# Designing a minibinder against a nucleotidyl transferase domain

The target is a polymerase nucleotidyl transferase domain-containing protein from Betaproteobacteria.

Target sequence: MGTLDTLHSKRKEILDTAARHGARNVRVFGSVARGSDTDESDIDLLVEFEPDRSLYDLVGLQLDIESLLGRRADVVTEGSLSTYLRERVLAEAFPL

Starting binder: NKEIKEEKKQLEKAFFKEEFFKAEDRPFSPEEEKRLFKRMKKVVKKYMKMFLKEVGLEKEVKDFINELEKVKDDEELKELVEKYFAKIL

Modelled complex:
């Protein structure tokens, strides 16, 4: 089962986990979104946090997603991306 | 562009202000806190690398990373981040 298929099979759990940390609009980007991922690739997620959330919510979400999927996860927000990366990430990102 | 600059300024305030280093929902064991802090350093590393490169301070990145590896707690992390923000502003 490919990485994207795995993400879709656990979609509810991922979105519930994100909501617990105040994260919304969960999108996939990076090698998984481009279809160039391997079993060892990171899972790259782009999210939007509620305004009163902190770095602890971002890091907590990363850890919880890693526990759920058994793979390394990287969680970013649009504002945390460099100008250079932002347009590329937004162009390839798609909703989970 | 003005929109991107304003968003980075707001993110700066959210991630690097004093509240940034305090957990509001933090019912973690000592081991979980250690794991969380280690991961937090990775996130700060990623963000600061990106930010320093964007503002033309790429040569500061190596020194920042070396100093970050030595950081042991939230207070030291805050001090390091503020040190590098002072170079920008």
């Amino acid at each position: 089962m490919g990485t994207l298929d795995t993400l879709h099979s656990k979609r509810k759990e991922i979105l519930d986990t994100a909501a617990r940390h105040g994260a919304r609009n969960v999108r996939v980007f990076g090698s998984v979104a481009r279809g160039s991922d391997t079993d060892e690739s990171d899972i790259d997620l782009l999210v939007e946090f509620e305004p009163d959330r902190s770095l602890y919510d971002l890091v907590g979400l990363q850890l919880d997603i890693e526990s759920l999927l058994g793979r390394r996860a990287d969680v970013v927000t649009e504002g945390s991306l460099s100008t250079y990366l932002r347009e590329r990430v937004l162009a390839e990102a798609f909703p989970l | 562009n003005k929109e991107i600059k304003e968003e980075k300024k707001q993110l700066e305030k959210a991630f690097f202000k004093e509240e940034f280093f305090k957990a509001e929902d933090r019912p973690f064991s000592p081991e979980e806190e250690k794991r969380l802090f280690k991961r937090m350093k990775k996130v700060v590393k990623k963000y600061m690398k990106m930010f320093l490169k964007e503002v033309g301070l790429e040569k500061e990145v190596k020194d920042f990373i070396n100093e970050l590896e030595k950081v042991k707690d939230d207070e030291e992390l805050k001090e390091l981040v503020e040190k590098y923000f002072a170079k920008i502003l």

Nothing here comes from a binding experiment: every structure and every effect is a prediction.

## The binder's first two helices and their connecting loop

What do K8E, F15R, F21Y and R39E do to the starting binder?

Result: The set is predicted to be damaging. Neither design can be placed reliably on the target, so contacts cannot say why. The starting binder remains the reference, the best design so far and the one that receives the next mutations.

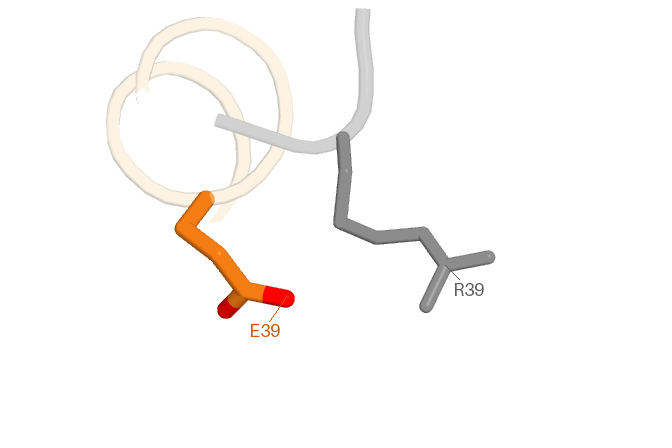
Binder mutation R39E, with the old side chain gray and the new one orange; target residues, blue in close-ups, are too distant to appear here. Each close-up shows one of several predicted models, with close polar atoms joined by dashes; some don't hold up in repeat predictions, and the text doesn't count them.

How does the reference respond to I4Q, K8S, R26K and V44A?

Result: This design is expected to be a weaker binder. It also has no settled position on the target, which leaves the decline unexplained.

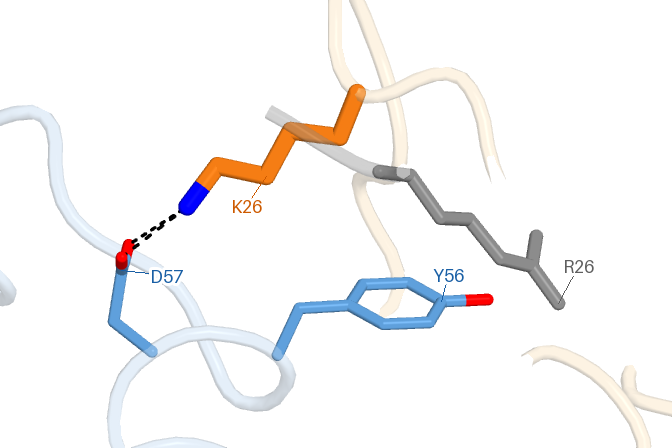
Binder mutation R26K beside target Y56 and D57.

What about L11M in helix 1, E18M in the loop and L36V in helix 2?

Result: The combination is predicted to be advantageous and becomes the reference. A defined binding mode appears, with binder M11 against target S80, M18 against target L55 and V36 against target Y56. Replacing a charged glutamate with methionine plausibly suits the nonpolar leucine, although no single mutation can take the credit.

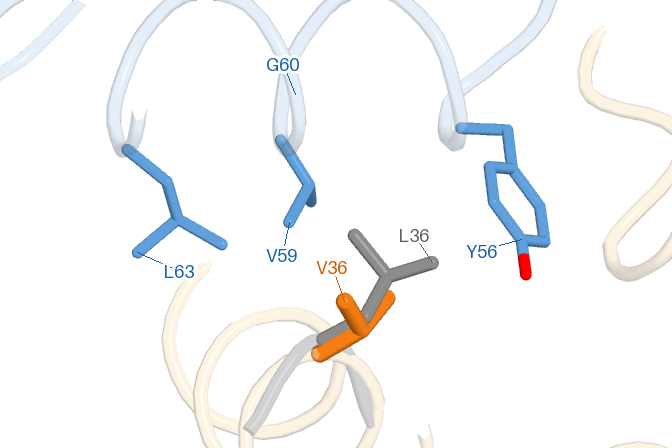
Binder mutation L36V with target Y56, V59, G60 and L63.

## Helix 2 and the surface around target V59

What follows from M18I, E19A, R39L and E54V?

Result: A much weaker binder is expected, so the reference stays. There, binder R39 lies against target V59 and L63 and forms a salt bridge with E66, despite the target's positive R72 nearby. Leucine cannot form that bridge, which may help explain why the binding mode becomes uncertain. Binder M18 and E54, which meet target L55 and S82, are replaced too.

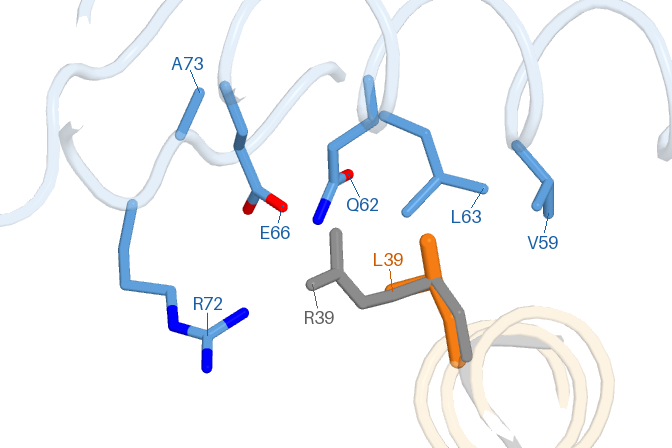
Binder mutation R39L among target V59, Q62, L63, E66, R72 and A73.

How do V36M and R39Q fare together?

Result: The pair is predicted to be damaging, and the model no longer settles on a placement. Glutamine lacks the charge that pairs binder R39 with target E66, while methionine may fit against target Y56 less neatly than the compact valine. Either could be responsible.

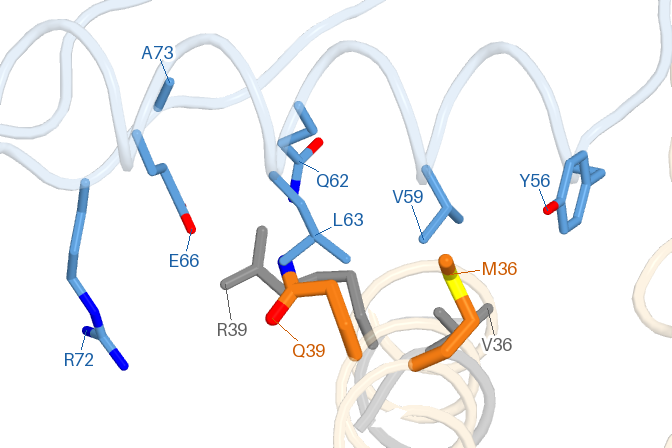
Binder mutations R39Q and V36M with target Y56, V59, Q62, L63, E66, R72 and A73.

What is the effect of M11Q, K17M, V36I and E54I?

Result: Binding is expected to be weaker, with no dependable arrangement of the complex. In the reference, binder M11, V36 and E54 rest on target S80, Y56 and S82, respectively, while K17 only grazes the target's P51 to S54 loop. With so many contacts altered, the modest V36I cannot be singled out.

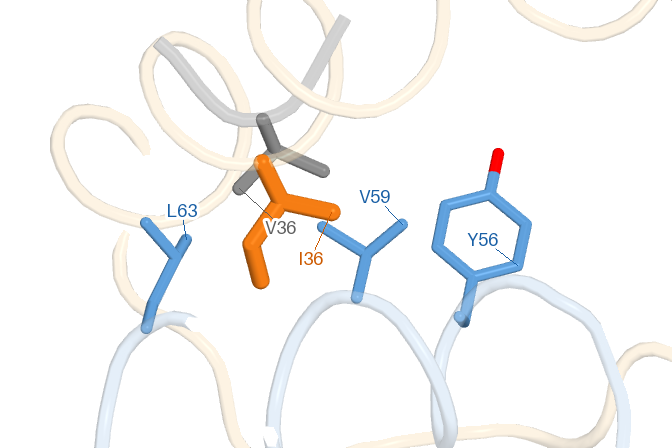
Binder mutation V36I near target Y56, V59 and L63.

Where do M11H, F20I and M40W lead?

Result: They are predicted to be severely damaging, leaving the binder's position unresolved. Binder M40 nestles among target L55, Y56 and V59, where a bulky, rigid tryptophan may not fit. Histidine also replaces the methionine on target S80, whereas binder F20 has only a glancing contact with target Y56 to lose.

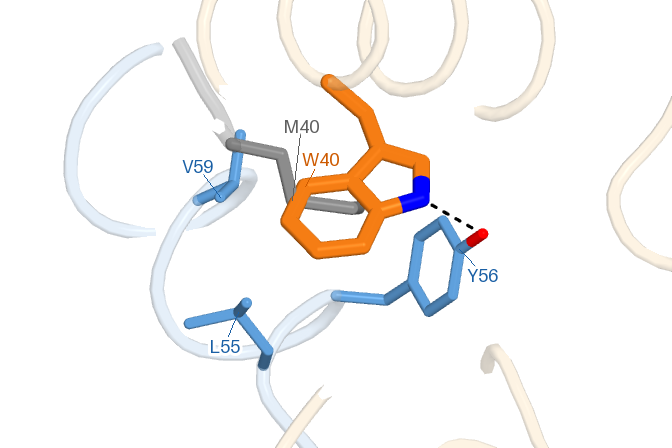
Binder mutation M40W against target L55, Y56 and V59.

What happens with M18S, E19Q and M50K?

Result: This design is expected to be a weaker binder and is set aside. Binder M18 covers target L55, and M50 sits against target L81, S82 and L85. A small polar serine and a charged lysine are probably poor partners for those leucines, though the new complex is too uncertain to show it.

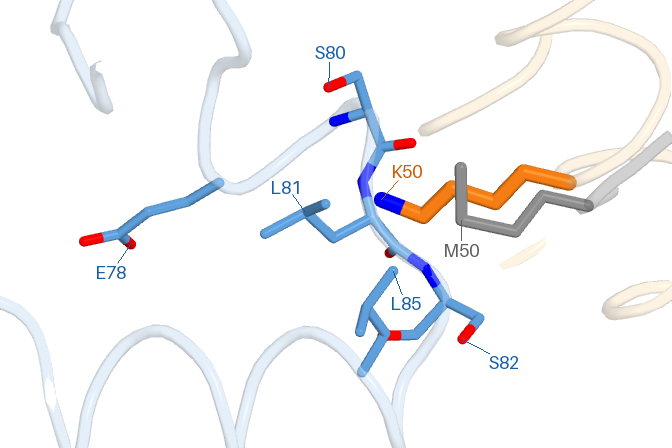
Binder mutation M50K, overlaid on the reference pose, with target E78, S80, L81, S82 and L85.

## The loop and its flanking helices

How do the loop mutations F21K and R26Y compare with the reference?

Result: They are predicted to be advantageous, and both are carried forward. Binder F21 hardly reaches target Y56, whereas K21 hydrogen-bonds to the backbone of target D52 and leans on S54. Binder Y26 gives up arginine's salt bridge to target D57 and its hydrogen bond to the Y56 backbone, but stays against Y56 and hydrogen-bonds to target S54. Removing a positive charge from beside target R53 may also help.

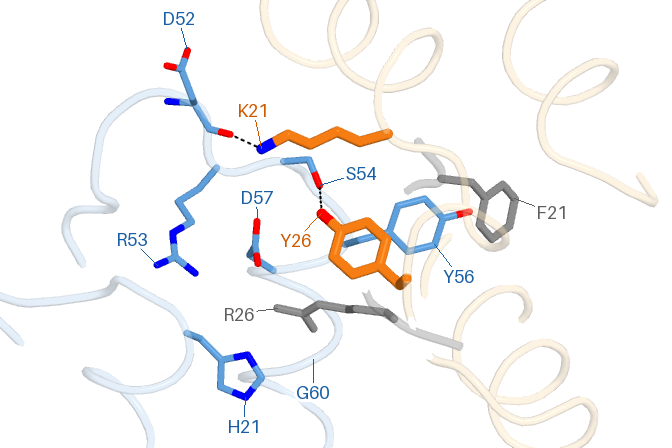
Binder mutations R26Y and F21K with target residues including D52, R53, S54, Y56 and D57.

What do E7D, K22E, M50K and E54K bring?

Result: The expectation is a weaker binder, without a reliable placement. Binder E7 hydrogen-bonds to target T83, which the shorter aspartate may not reach. The lysines put positive charges where binder M50 and E54 meet the target around S82. M50K has now appeared in two unfavorable designs, but never alone.

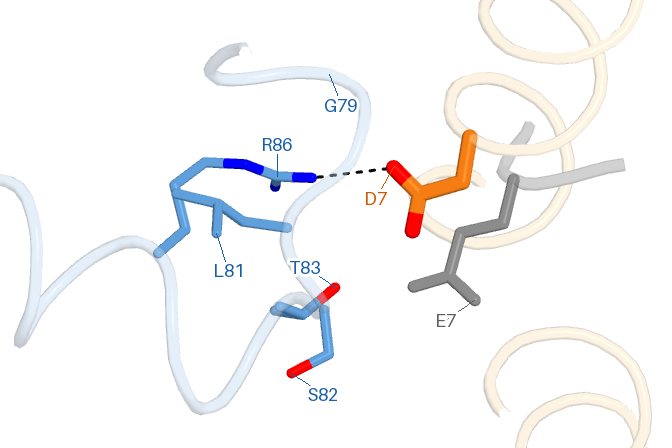
Binder mutation E7D near target G79, L81, S82, T83 and R86.

How does a design with E3K, A23Y, F28Q and M40D perform?

Result: It is expected to be a far weaker binder, and its orientation is unclear. Binder A23, F28 and M40 all touch target Y56 in the reference. Aspartate at 40 is a natural suspect, because burying a charge against target L55 and V59 is costly, but the loop mutations may contribute.

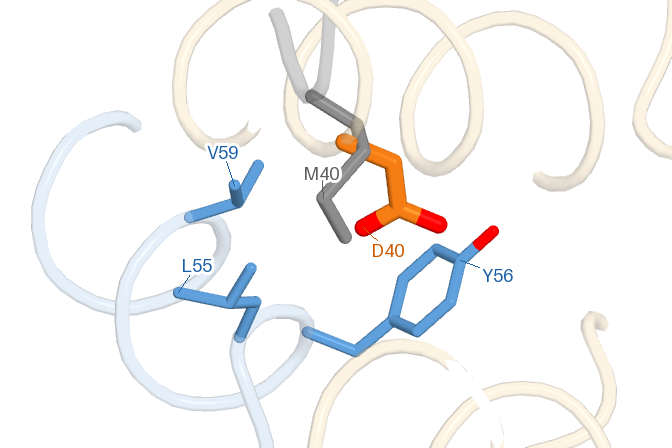
Binder mutation M40D, overlaid on the reference pose, with target L55, Y56 and V59.

And E3A, K17R, K22L and V43A?

Result: These mutations are predicted to be highly damaging, and no clear complex emerges. Alanine may leave a gap where binder V43 meets target L58. Binder K17 forms a salt bridge with target D52, and arginine keeps the necessary charge but changes the geometry. The contacts do not establish which matters more.

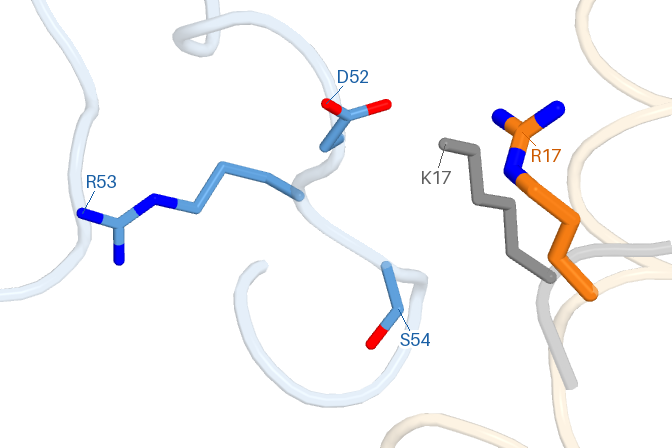
Binder mutation K17R, overlaid on the reference pose, with target D52, R53 and S54.

What comes of Y26W with R39H?

Result: The pair is predicted to be damaging, although the binding mode stays defined. Binder W26 still touches target Y56 but loses the hydrogen bond to S54. Binder H39 stays on target V59 and L63, trading the E66 salt bridge for a hydrogen bond to Q62. Other loop contacts shift, with binder K21 releasing target D52 and S54. Since packing survives at both mutated sites, the lost polar interactions are a plausible cause.

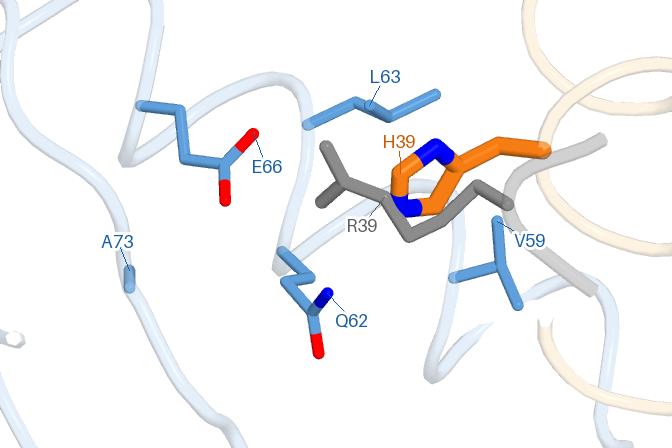
Binder mutation R39H with target V59, Q62, L63, E66 and A73.

How do M40K and E54H affect the reference?

Result: Much weaker binding is expected, and the placement becomes unreliable. Lysine resembles methionine in length but would bring a charge to target L55, Y56 and V59. All three designs replacing binder M40 fall sharply, suggesting a need for flexible, nonpolar packing. Each has other mutations, however, here at the contact with target S82.

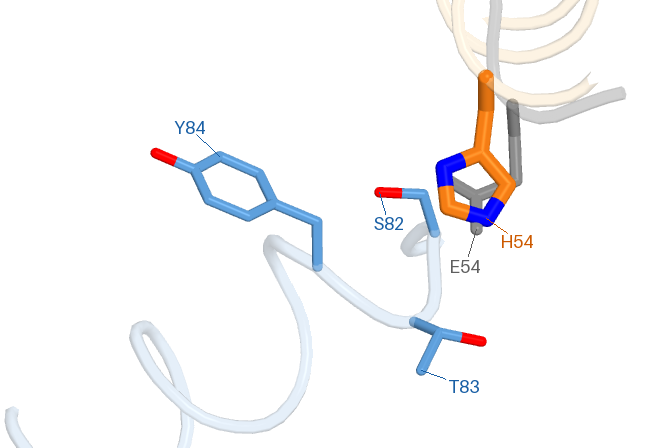
Binder mutation E54H, overlaid on the reference pose, with target S82, T83 and Y84.

## Around the target's S54 and T83 loops

What changes with Y26L and Y47W?

Result: The pair is predicted to be tolerated, with no clear gain, so the reference is unchanged. Binder L26 loses tyrosine's contacts with target S54 and Y56. Binder W47 gives up a hydrogen bond to target S80 but remains against it and also reaches L55 and L58. Elsewhere, binder E7 gains a salt bridge to target R86, while binder K21 and A23 lose contacts. The gains and losses may roughly cancel.

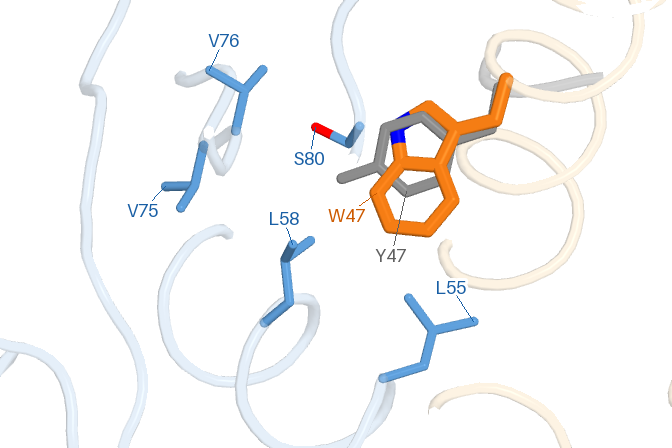
Binder mutation Y47W among target L55, L58, V75, V76 and S80.

What do A14Y, F20R, K22G and I88V do?

Result: This design is expected to be a stronger binder and takes over as the reference. Two positions without steady contacts now engage: binder Y14 with target F49 and T77, and R20 with target Y56. Binder E19 adds a backbone hydrogen bond to target S54, and K21 switches to a salt bridge with target D52, albeit near the positive R53. Binder G22 and V88 make no lasting contact, though glycine might help the loop rearrange.

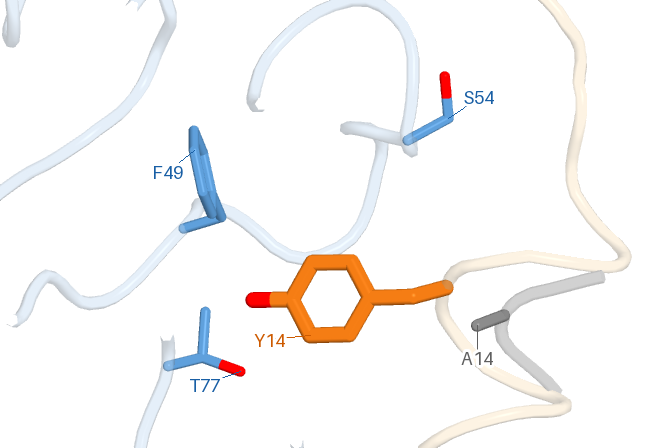
Binder mutation A14Y with target F49, S54 and T77.

How does the reference take E12L, F28L and E54D?

Result: The set is predicted to be advantageous and is kept. Binder E54 by now only skims target S82 to Y84, whereas the shorter D54 rests on T83 and hydrogen-bonds to it. Neither new leucine holds a steady contact, so binder F28's packing on target Y56 is lost. Among other shifts, binder E7 gains a salt bridge with target R86 and Y14 leaves target T77. The new polar contacts may outweigh the losses, but E54D is not tested alone.

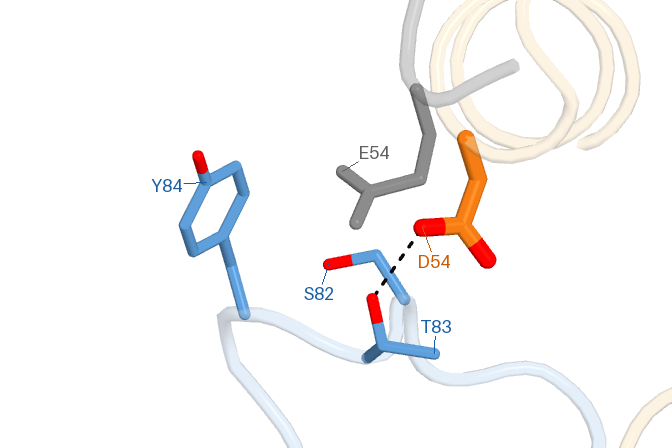
Binder mutation E54D beside target S82, T83 and Y84.

## The whole interface

That last design is the best overall and is expected to be a far stronger binder than the start. It carries L11M, E12L, A14Y, E18M, F20R, F21K, K22G, R26Y, F28L, L36V, E54D and I88V.

Final binder: NKEIKEEKKQMLKYFFKMERKGAEDYPLSPEEEKRVFKRMKKVVKKYMKMFLKDVGLEKEVKDFINELEKVKDDEELKELVEKYFAKVL

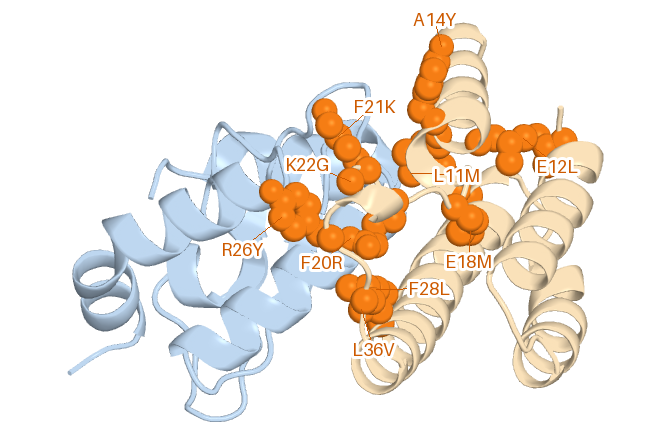
The final complex, with the target pale blue, the binder pale orange and side chains that differ from the start as orange spheres.

The predictions favor nonpolar cover for target L55, Y56, L58 and V59. Binder F15, F16, M18, V36, M40 and V43 supply it, with flexible methionines and compact valines alongside the aromatic rings. Binder M11, Y47 and M50 extend the packing toward target S80 and S82.

Around this core, they favor matched polar groups. Positive binder R39, K46 and K21 pair with target E66, D74 and D52, respectively. Acidic binder E7 meets target R86, and the short D54 hydrogen-bonds to target T83. The backbones of binder F15 and E19 hold target L55 and S54, while binder R20 and D74 engage target Y56. Binder Y14 and Y26 are not among the final contacts, so their roles are less certain.

Because the mutations come in groups, advice on single positions remains an inference. The predictions argue against charge or great bulk at binder position 40, polar replacements for M11, M18 or M50, shrinking V43, and giving up the arginine at 39, which offers this target both packing and a salt bridge.